The target is a HutD-family protein.

Target sequence: MRILRASGRAATPWSNGGGVTREIAAHPPGAGWDTFDWRVSLAEVTRDGPYSPLPGIRRILTVVDGGGLELTVDGTRCLLPDRFRPFAFPGGADTDSRLLDGPVVNLNVMVREGRAGAGVEMVRGTREVPPGDALVVAVEGRTDLSAPGTSGVRLERFDAALLTGPRGRQGARVRTDGVAALILLSGR

Starting minibinder: MTHEDAIWELKEKFMDEDVDLDLKYDEEEEIFYADIDGEVIKYFGSAPEKVLKLVIEEIRRLRRR

All structures and changes in binding described here are computed, and none is measured in the laboratory.

## Round 1

What does Tyr43→His + Lys50→Arg do to the starting binder?

Prediction: Computed binding goes down sharply. Originally, Tyr43 in the binder's third strand rests on target Leu79, while Lys50 in its second helix contacts target Pro81 and pairs with Asp82. The variant cannot be placed reliably on the target, so neither substitution can be singled out. The starting sequence remains the working design.

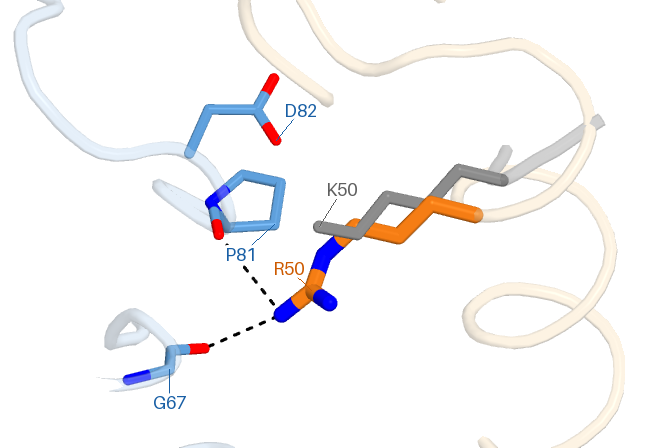
Lys50→Arg near target Gly67, Pro81 and Asp82, with the old side chain gray, the new one orange and the target's residues blue. In every panel, a dashed line is a polar contact in that particular model; the text follows the consensus of the predictions, so the two can differ.

## Round 2

How does Val40→Lys + Phe44→Tyr fare?

Prediction: The variant is predicted to bind better. Like phenylalanine, Tyr44 lies against target Cys78, Leu80, Arg85 and Phe87, and its loop backbone hydrogen-bonds to that of Leu79. Strand position 40 only grazes target Arg77 with either side chain. These unchanged contacts do not explain the gain. Both substitutions enter the working design.

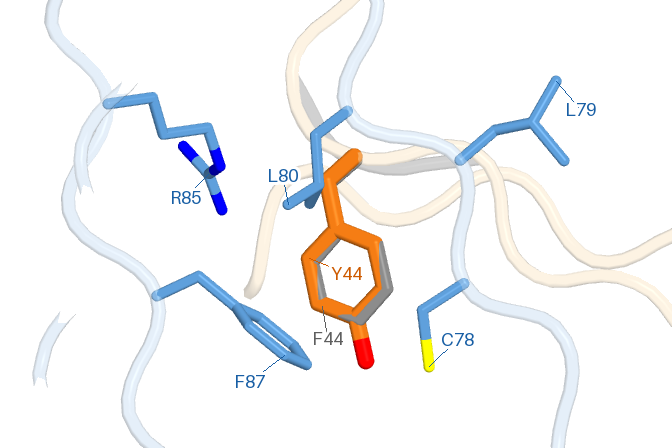
Phe44→Tyr among target Cys78, Leu79, Leu80, Arg85 and Phe87.

## Round 3

What follows from Tyr43→Ile + Leu62→Ile?

Prediction: Predicted binding is greatly improved. Ile43 keeps the contact with target Leu79 and adds Pro81, although binder Glu39 stops packing against target Arg77. Helix position 62 has no lasting target contact before or after. A compact, branched side chain fitting the nonpolar Leu79–Pro81 surface is the likely cause, though it is not tested alone. Both substitutions are kept.

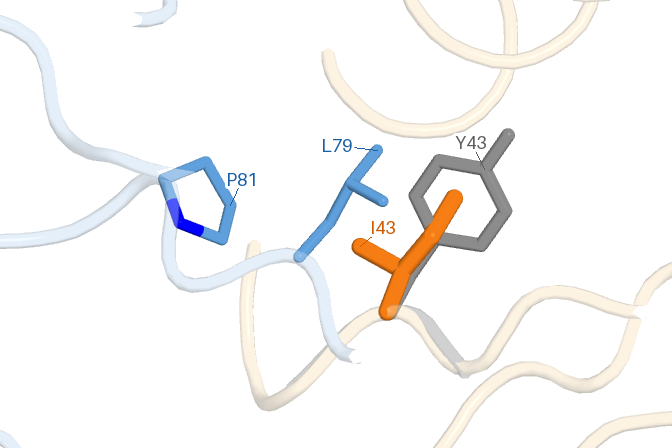
Tyr43→Ile beside target Leu79 and Pro81.

## Round 4

What is the effect of Ile43→Trp + Gly45→Trp?

Prediction: This design is predicted to bind far more weakly. In the working design, Ile43 sits against target Leu79 and Pro81, and loop residue Gly45 brushes target Asp82 and Arg85. Two large rings may crowd this region, but the variant yields no trustworthy complex to inspect. Neither is retained.

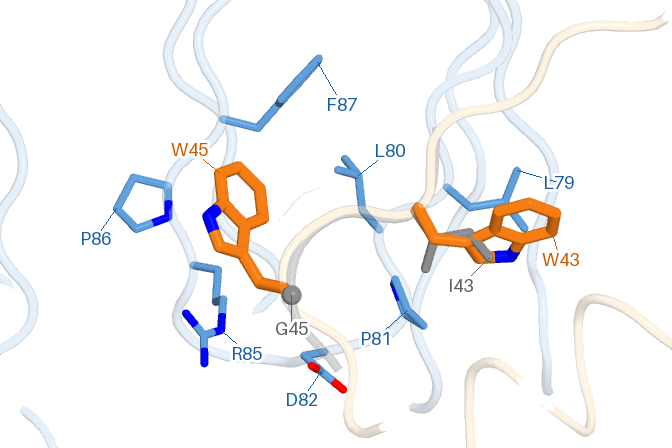
Ile43→Trp + Gly45→Trp near target Leu79, Pro81, Asp82 and Arg85.

## Round 5

How does the binder respond to Glu39→Gly + Glu58→Arg?

Prediction: The pair is predicted to be very harmful. Glu39 in the third strand and Glu58 in the second helix both form salt bridges with target Arg77. Removing both acids and adding a positive charge plausibly turns attraction into repulsion, although the new arrangement is too uncertain to read. The working design stands.

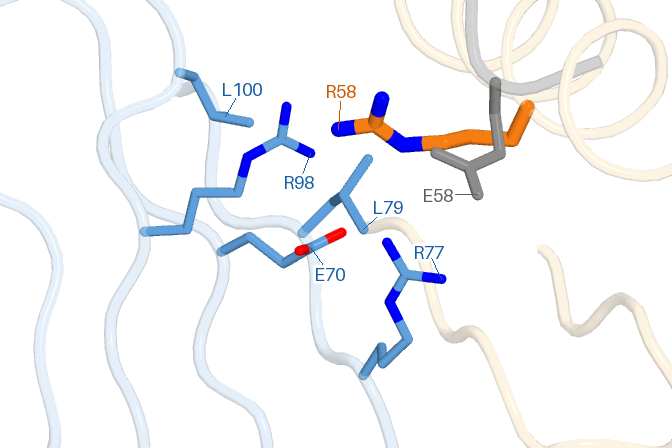
Glu58→Arg near target Glu70, Arg77, Leu79 and Arg98.

## Round 6

What happens with His3→Phe + Ala47→Asn?

Prediction: Computed binding goes up. Neither position 3, in the first helix, nor position 47, in a loop, holds a steady target contact before or after, so the effect is presumably indirect. Elsewhere, binder Glu30 and Tyr44 gain backbone hydrogen bonds to target Arg85, while Glu30 and Lys50 lose their salt bridges to target Arg85 and Asp82, respectively. Both substitutions are carried forward.

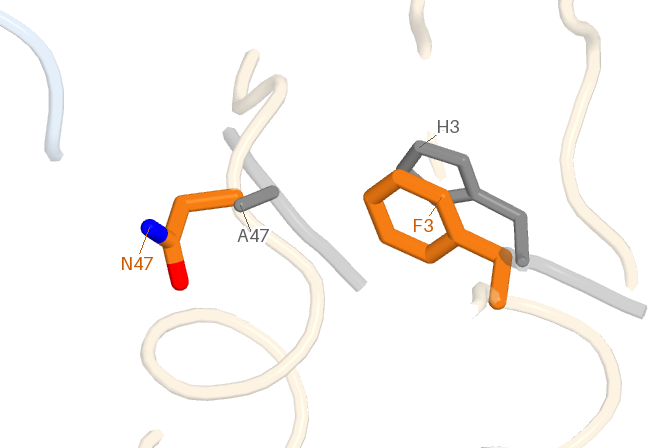
His3→Phe + Ala47→Asn, with no target residue close enough to draw.

## Round 7

Where does Tyr44→Phe + Arg61→Lys leave the design?

Prediction: Predicted binding is essentially unchanged. Phe44 makes the same packing and backbone contacts as tyrosine, suggesting that the hydroxyl adds little. In the second helix, Lys61 still puts a positive charge near target Arg77 and Arg98. The working design keeps Tyr44 and Arg61.

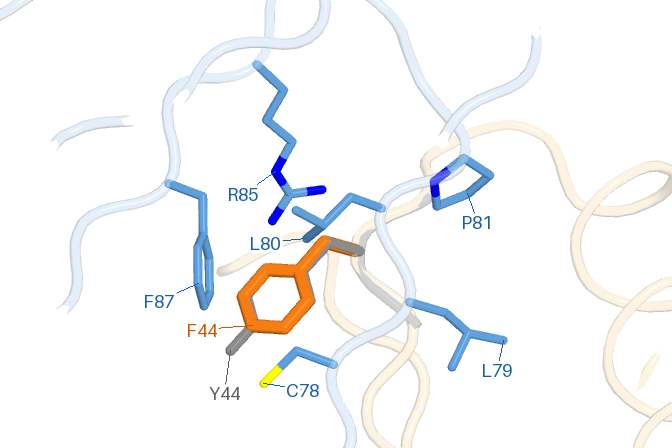
Tyr44→Phe among target Cys78, Leu80, Arg85 and Phe87.

## Round 8

What comes of Tyr44→Lys + Lys50→Asp?

Prediction: Predicted binding is greatly reduced. Lys44 keeps the backbone pairing with target Leu79 and finds a hydrogen bond to the Pro86 backbone, but loses the ring's contacts with Cys78 and Phe87. A slender, charged chain probably covers this patch poorly. Asp50 also loses lysine's hold on target Pro81, and binder residues 29, 30 and 44 lose backbone hydrogen bonds to target Arg85. Either substitution could contribute, and both are dropped.

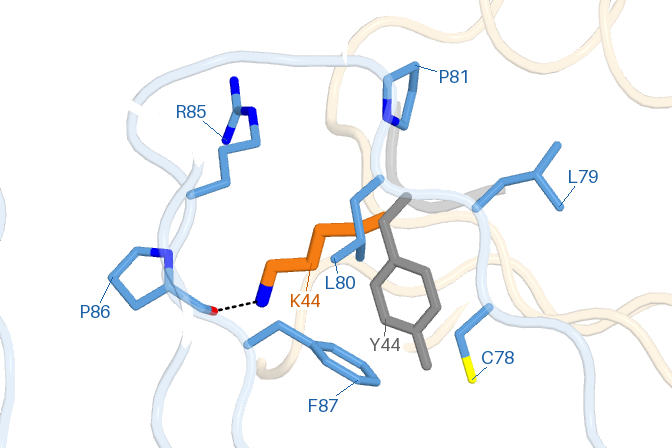
Tyr44→Lys near target Cys78, Leu80, Arg85, Pro86 and Phe87.

## Round 9

How does Lys40→Val + Tyr44→Phe compare with the working design?

Prediction: The pair is predicted to be harmless, with no clear gain. Val40 skims target Arg77 as lysine does, and Phe44 preserves the contacts of tyrosine. This reverses round 2, so that earlier benefit apparently depends on the surrounding sequence. Lys40 and Tyr44 stay.

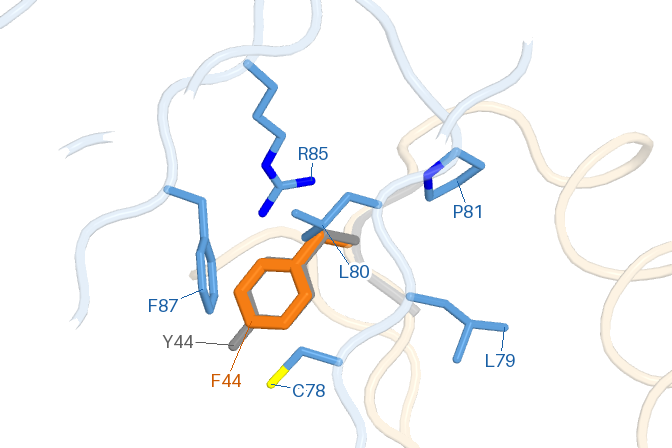
Tyr44→Phe beside target Cys78, Leu79, Leu80, Arg85 and Phe87.

## Round 10

What does Ile41→Tyr + Ile43→Thr do?

Prediction: Computed binding goes down steeply. Both strand positions keep their partners: target Arg77 and Leu79 for position 41, target Leu79 and Pro81 for position 43. However, binder Glu30 and Tyr44 lose backbone hydrogen bonds to target Arg85, and binder Ser46 loses one to target Asp82, even as salt bridges to both return. The more polar side chains may touch the same surface while suiting it less well. Both isoleucines remain.

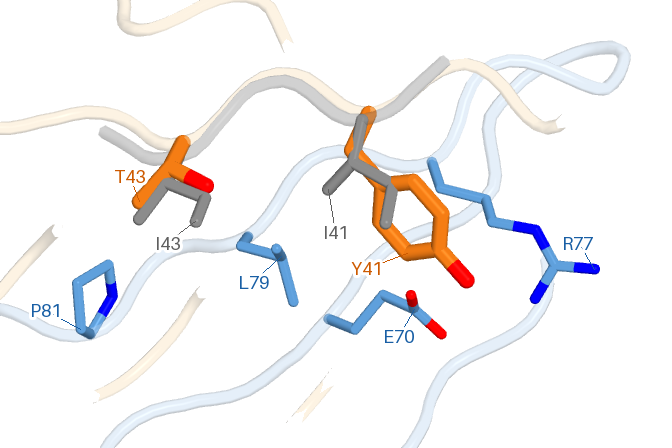
Ile41→Tyr + Ile43→Thr near target Glu70, Arg77, Leu79 and Pro81.

## Round 11

What about Ile41→Val + Ile43→Phe?

Prediction: The variant is predicted to bind much more weakly. The shorter Val41 reaches target Arg77 but no longer Leu79, and Phe43 touches target Leu79 but not Pro81, as the original tyrosine does. Binder Ser46 also loses its hydrogen bonds to target Asp82. Both replacements are nonpolar, which suggests that shape matters as well as hydrophobicity. Neither is adopted.

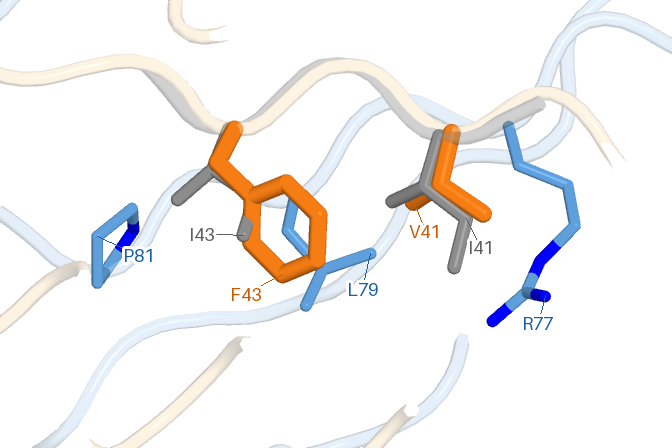
Ile41→Val + Ile43→Phe beside target Arg77, Leu79 and Pro81.

## Round 12

How does Glu30→Ala + Glu58→Arg turn out?

Prediction: It is predicted to bind worse. Ala30, in the second strand, retains the backbone hydrogen bond to target Arg85. Glu58 pairs with target Arg77 and Arg98 and touches Leu79, at the price of lying near target Glu70. Arg58 instead pairs with that glutamate, faces both arginines and leaves the leucine, probably a poor exchange overall. The variant is set aside.

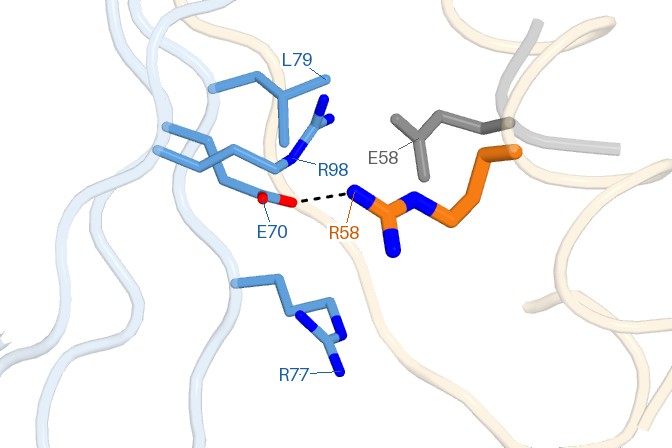
Glu58→Arg among target Glu70, Arg77, Leu79 and Arg98.

## Round 13

What is the result of Trp8→Glu + Met15→Gly?

Prediction: Computed binding stays about level. Position 8 in the first helix and position 15 in a loop make no persistent target contact in either version, which may be why such large chemical changes matter so little. The working design is left as it is.

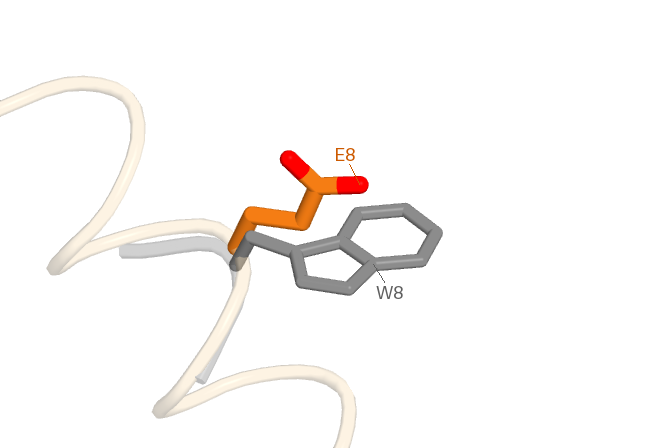
Trp8→Glu, with no target residue near enough to show.

## Round 14

How does Gly45→Asn + Arg61→Trp affect the complex?

Prediction: Together they are predicted to be strongly harmful. Where glycine makes only glancing contact, Asn45 presses on target Pro81 and hydrogen-bonds to Asp82. Binder Ile43 and Ser46 lose their contacts with those same two residues, so asparagine may be displacing its neighbours. Trp61 removes a positive charge near target Arg77 and Arg98 but scarcely reaches the target, and its share in the outcome is unresolved. Both are discarded.

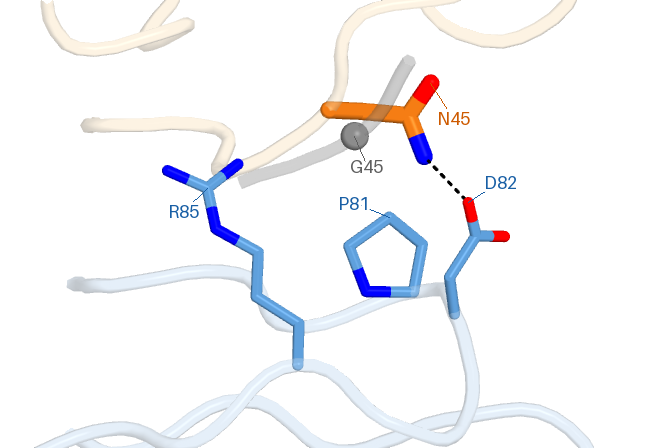
Gly45→Asn beside target Pro81, Asp82 and Arg85.

## Round 15

What happens when Ile43→Phe + Tyr44→Lys is applied?

Prediction: Predicted binding is severely reduced. Phe43 misses target Pro81, as in round 11, and Lys44 misses target Cys78 and Phe87, as in round 8. Backbone hydrogen bonds to target Arg85 disappear too. The recurrence suggests that these contact losses follow from the side chains themselves. Ile43 and Tyr44 are retained.

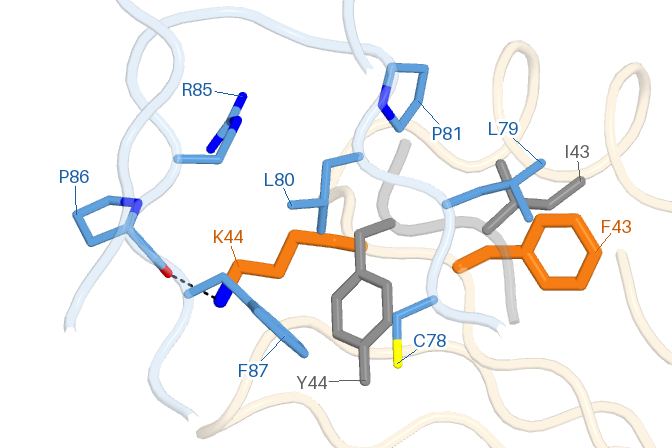
Ile43→Phe + Tyr44→Lys near target Cys78, Leu79, Pro81, Arg85 and Phe87.

## Round 16

What does Glu39→Lys + Tyr44→Lys bring?

Prediction: This design is predicted to bind far worse. It replaces a salt-bridge partner of target Arg77 with a like charge and removes the ring lying against target Cys78, Leu80, Arg85 and Phe87. Repulsion and lost packing are both plausible, but no dependable placement emerges to distinguish them. Neither substitution is kept.

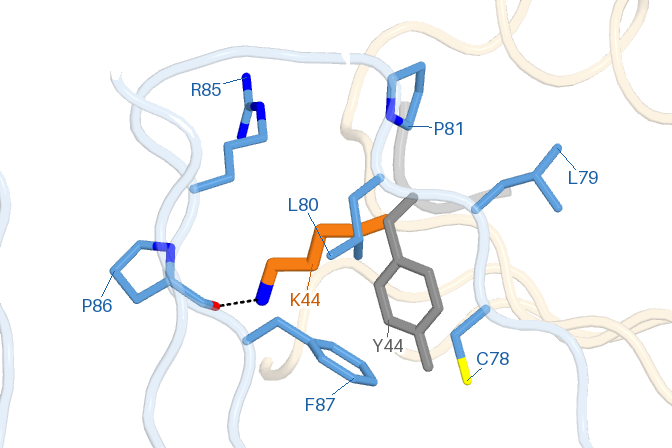
Tyr44→Lys among target Cys78, Leu80, Arg85, Pro86 and Phe87.

## What the predictions favor

The best design is the one from round 6, predicted to bind far more tightly than the start, with a confidently modelled interface. It carries His3→Phe + Val40→Lys + Tyr43→Ile + Phe44→Tyr + Ala47→Asn + Leu62→Ile.

Final sequence: MTFEDAIWELKEKFMDEDVDLDLKYDEEEEIFYADIDGEKIKIYGSNPEKVLKLVIEEIRRIRRR

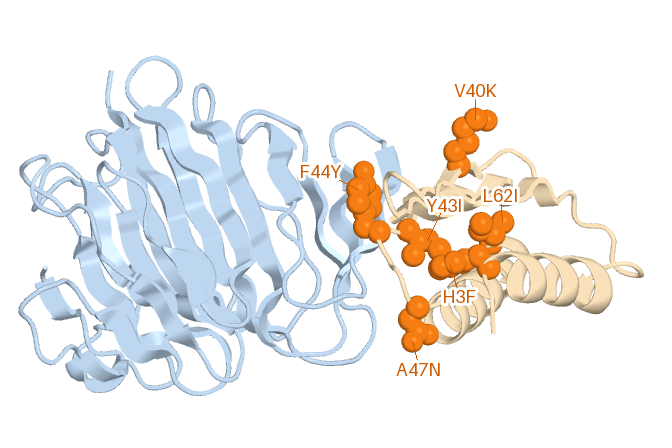
The final complex, with the target pale blue, the binder pale orange and side chains that differ from the start as orange spheres.

The modelled interface centres on backbone pairing of binder Lys42 and Tyr44 with the target strand at Arg77 and Leu79. Around it, the predictions favor isoleucine at binder positions 41 and 43, together covering target Leu79 and Pro81, and tyrosine or phenylalanine at 44, against target Cys78, Leu80, Arg85 and Phe87. They favor glutamates at 39 and 58, facing the target's Arg77–Arg98 region, and glycine at 45. Binder Ser46 and Lys50 supply hydrogen bonds to target Asp82 and Pro81, while binder residues 29 and 30 meet target Arg85 through backbone hydrogen bonds.

Because substitutions come in pairs, these individual preferences are inferences. On that basis, the predictions argue against aromatic or polar residues at 43, lysine at 44, added bulk at 45, an acid at 50, and positive charge at 39 or 58.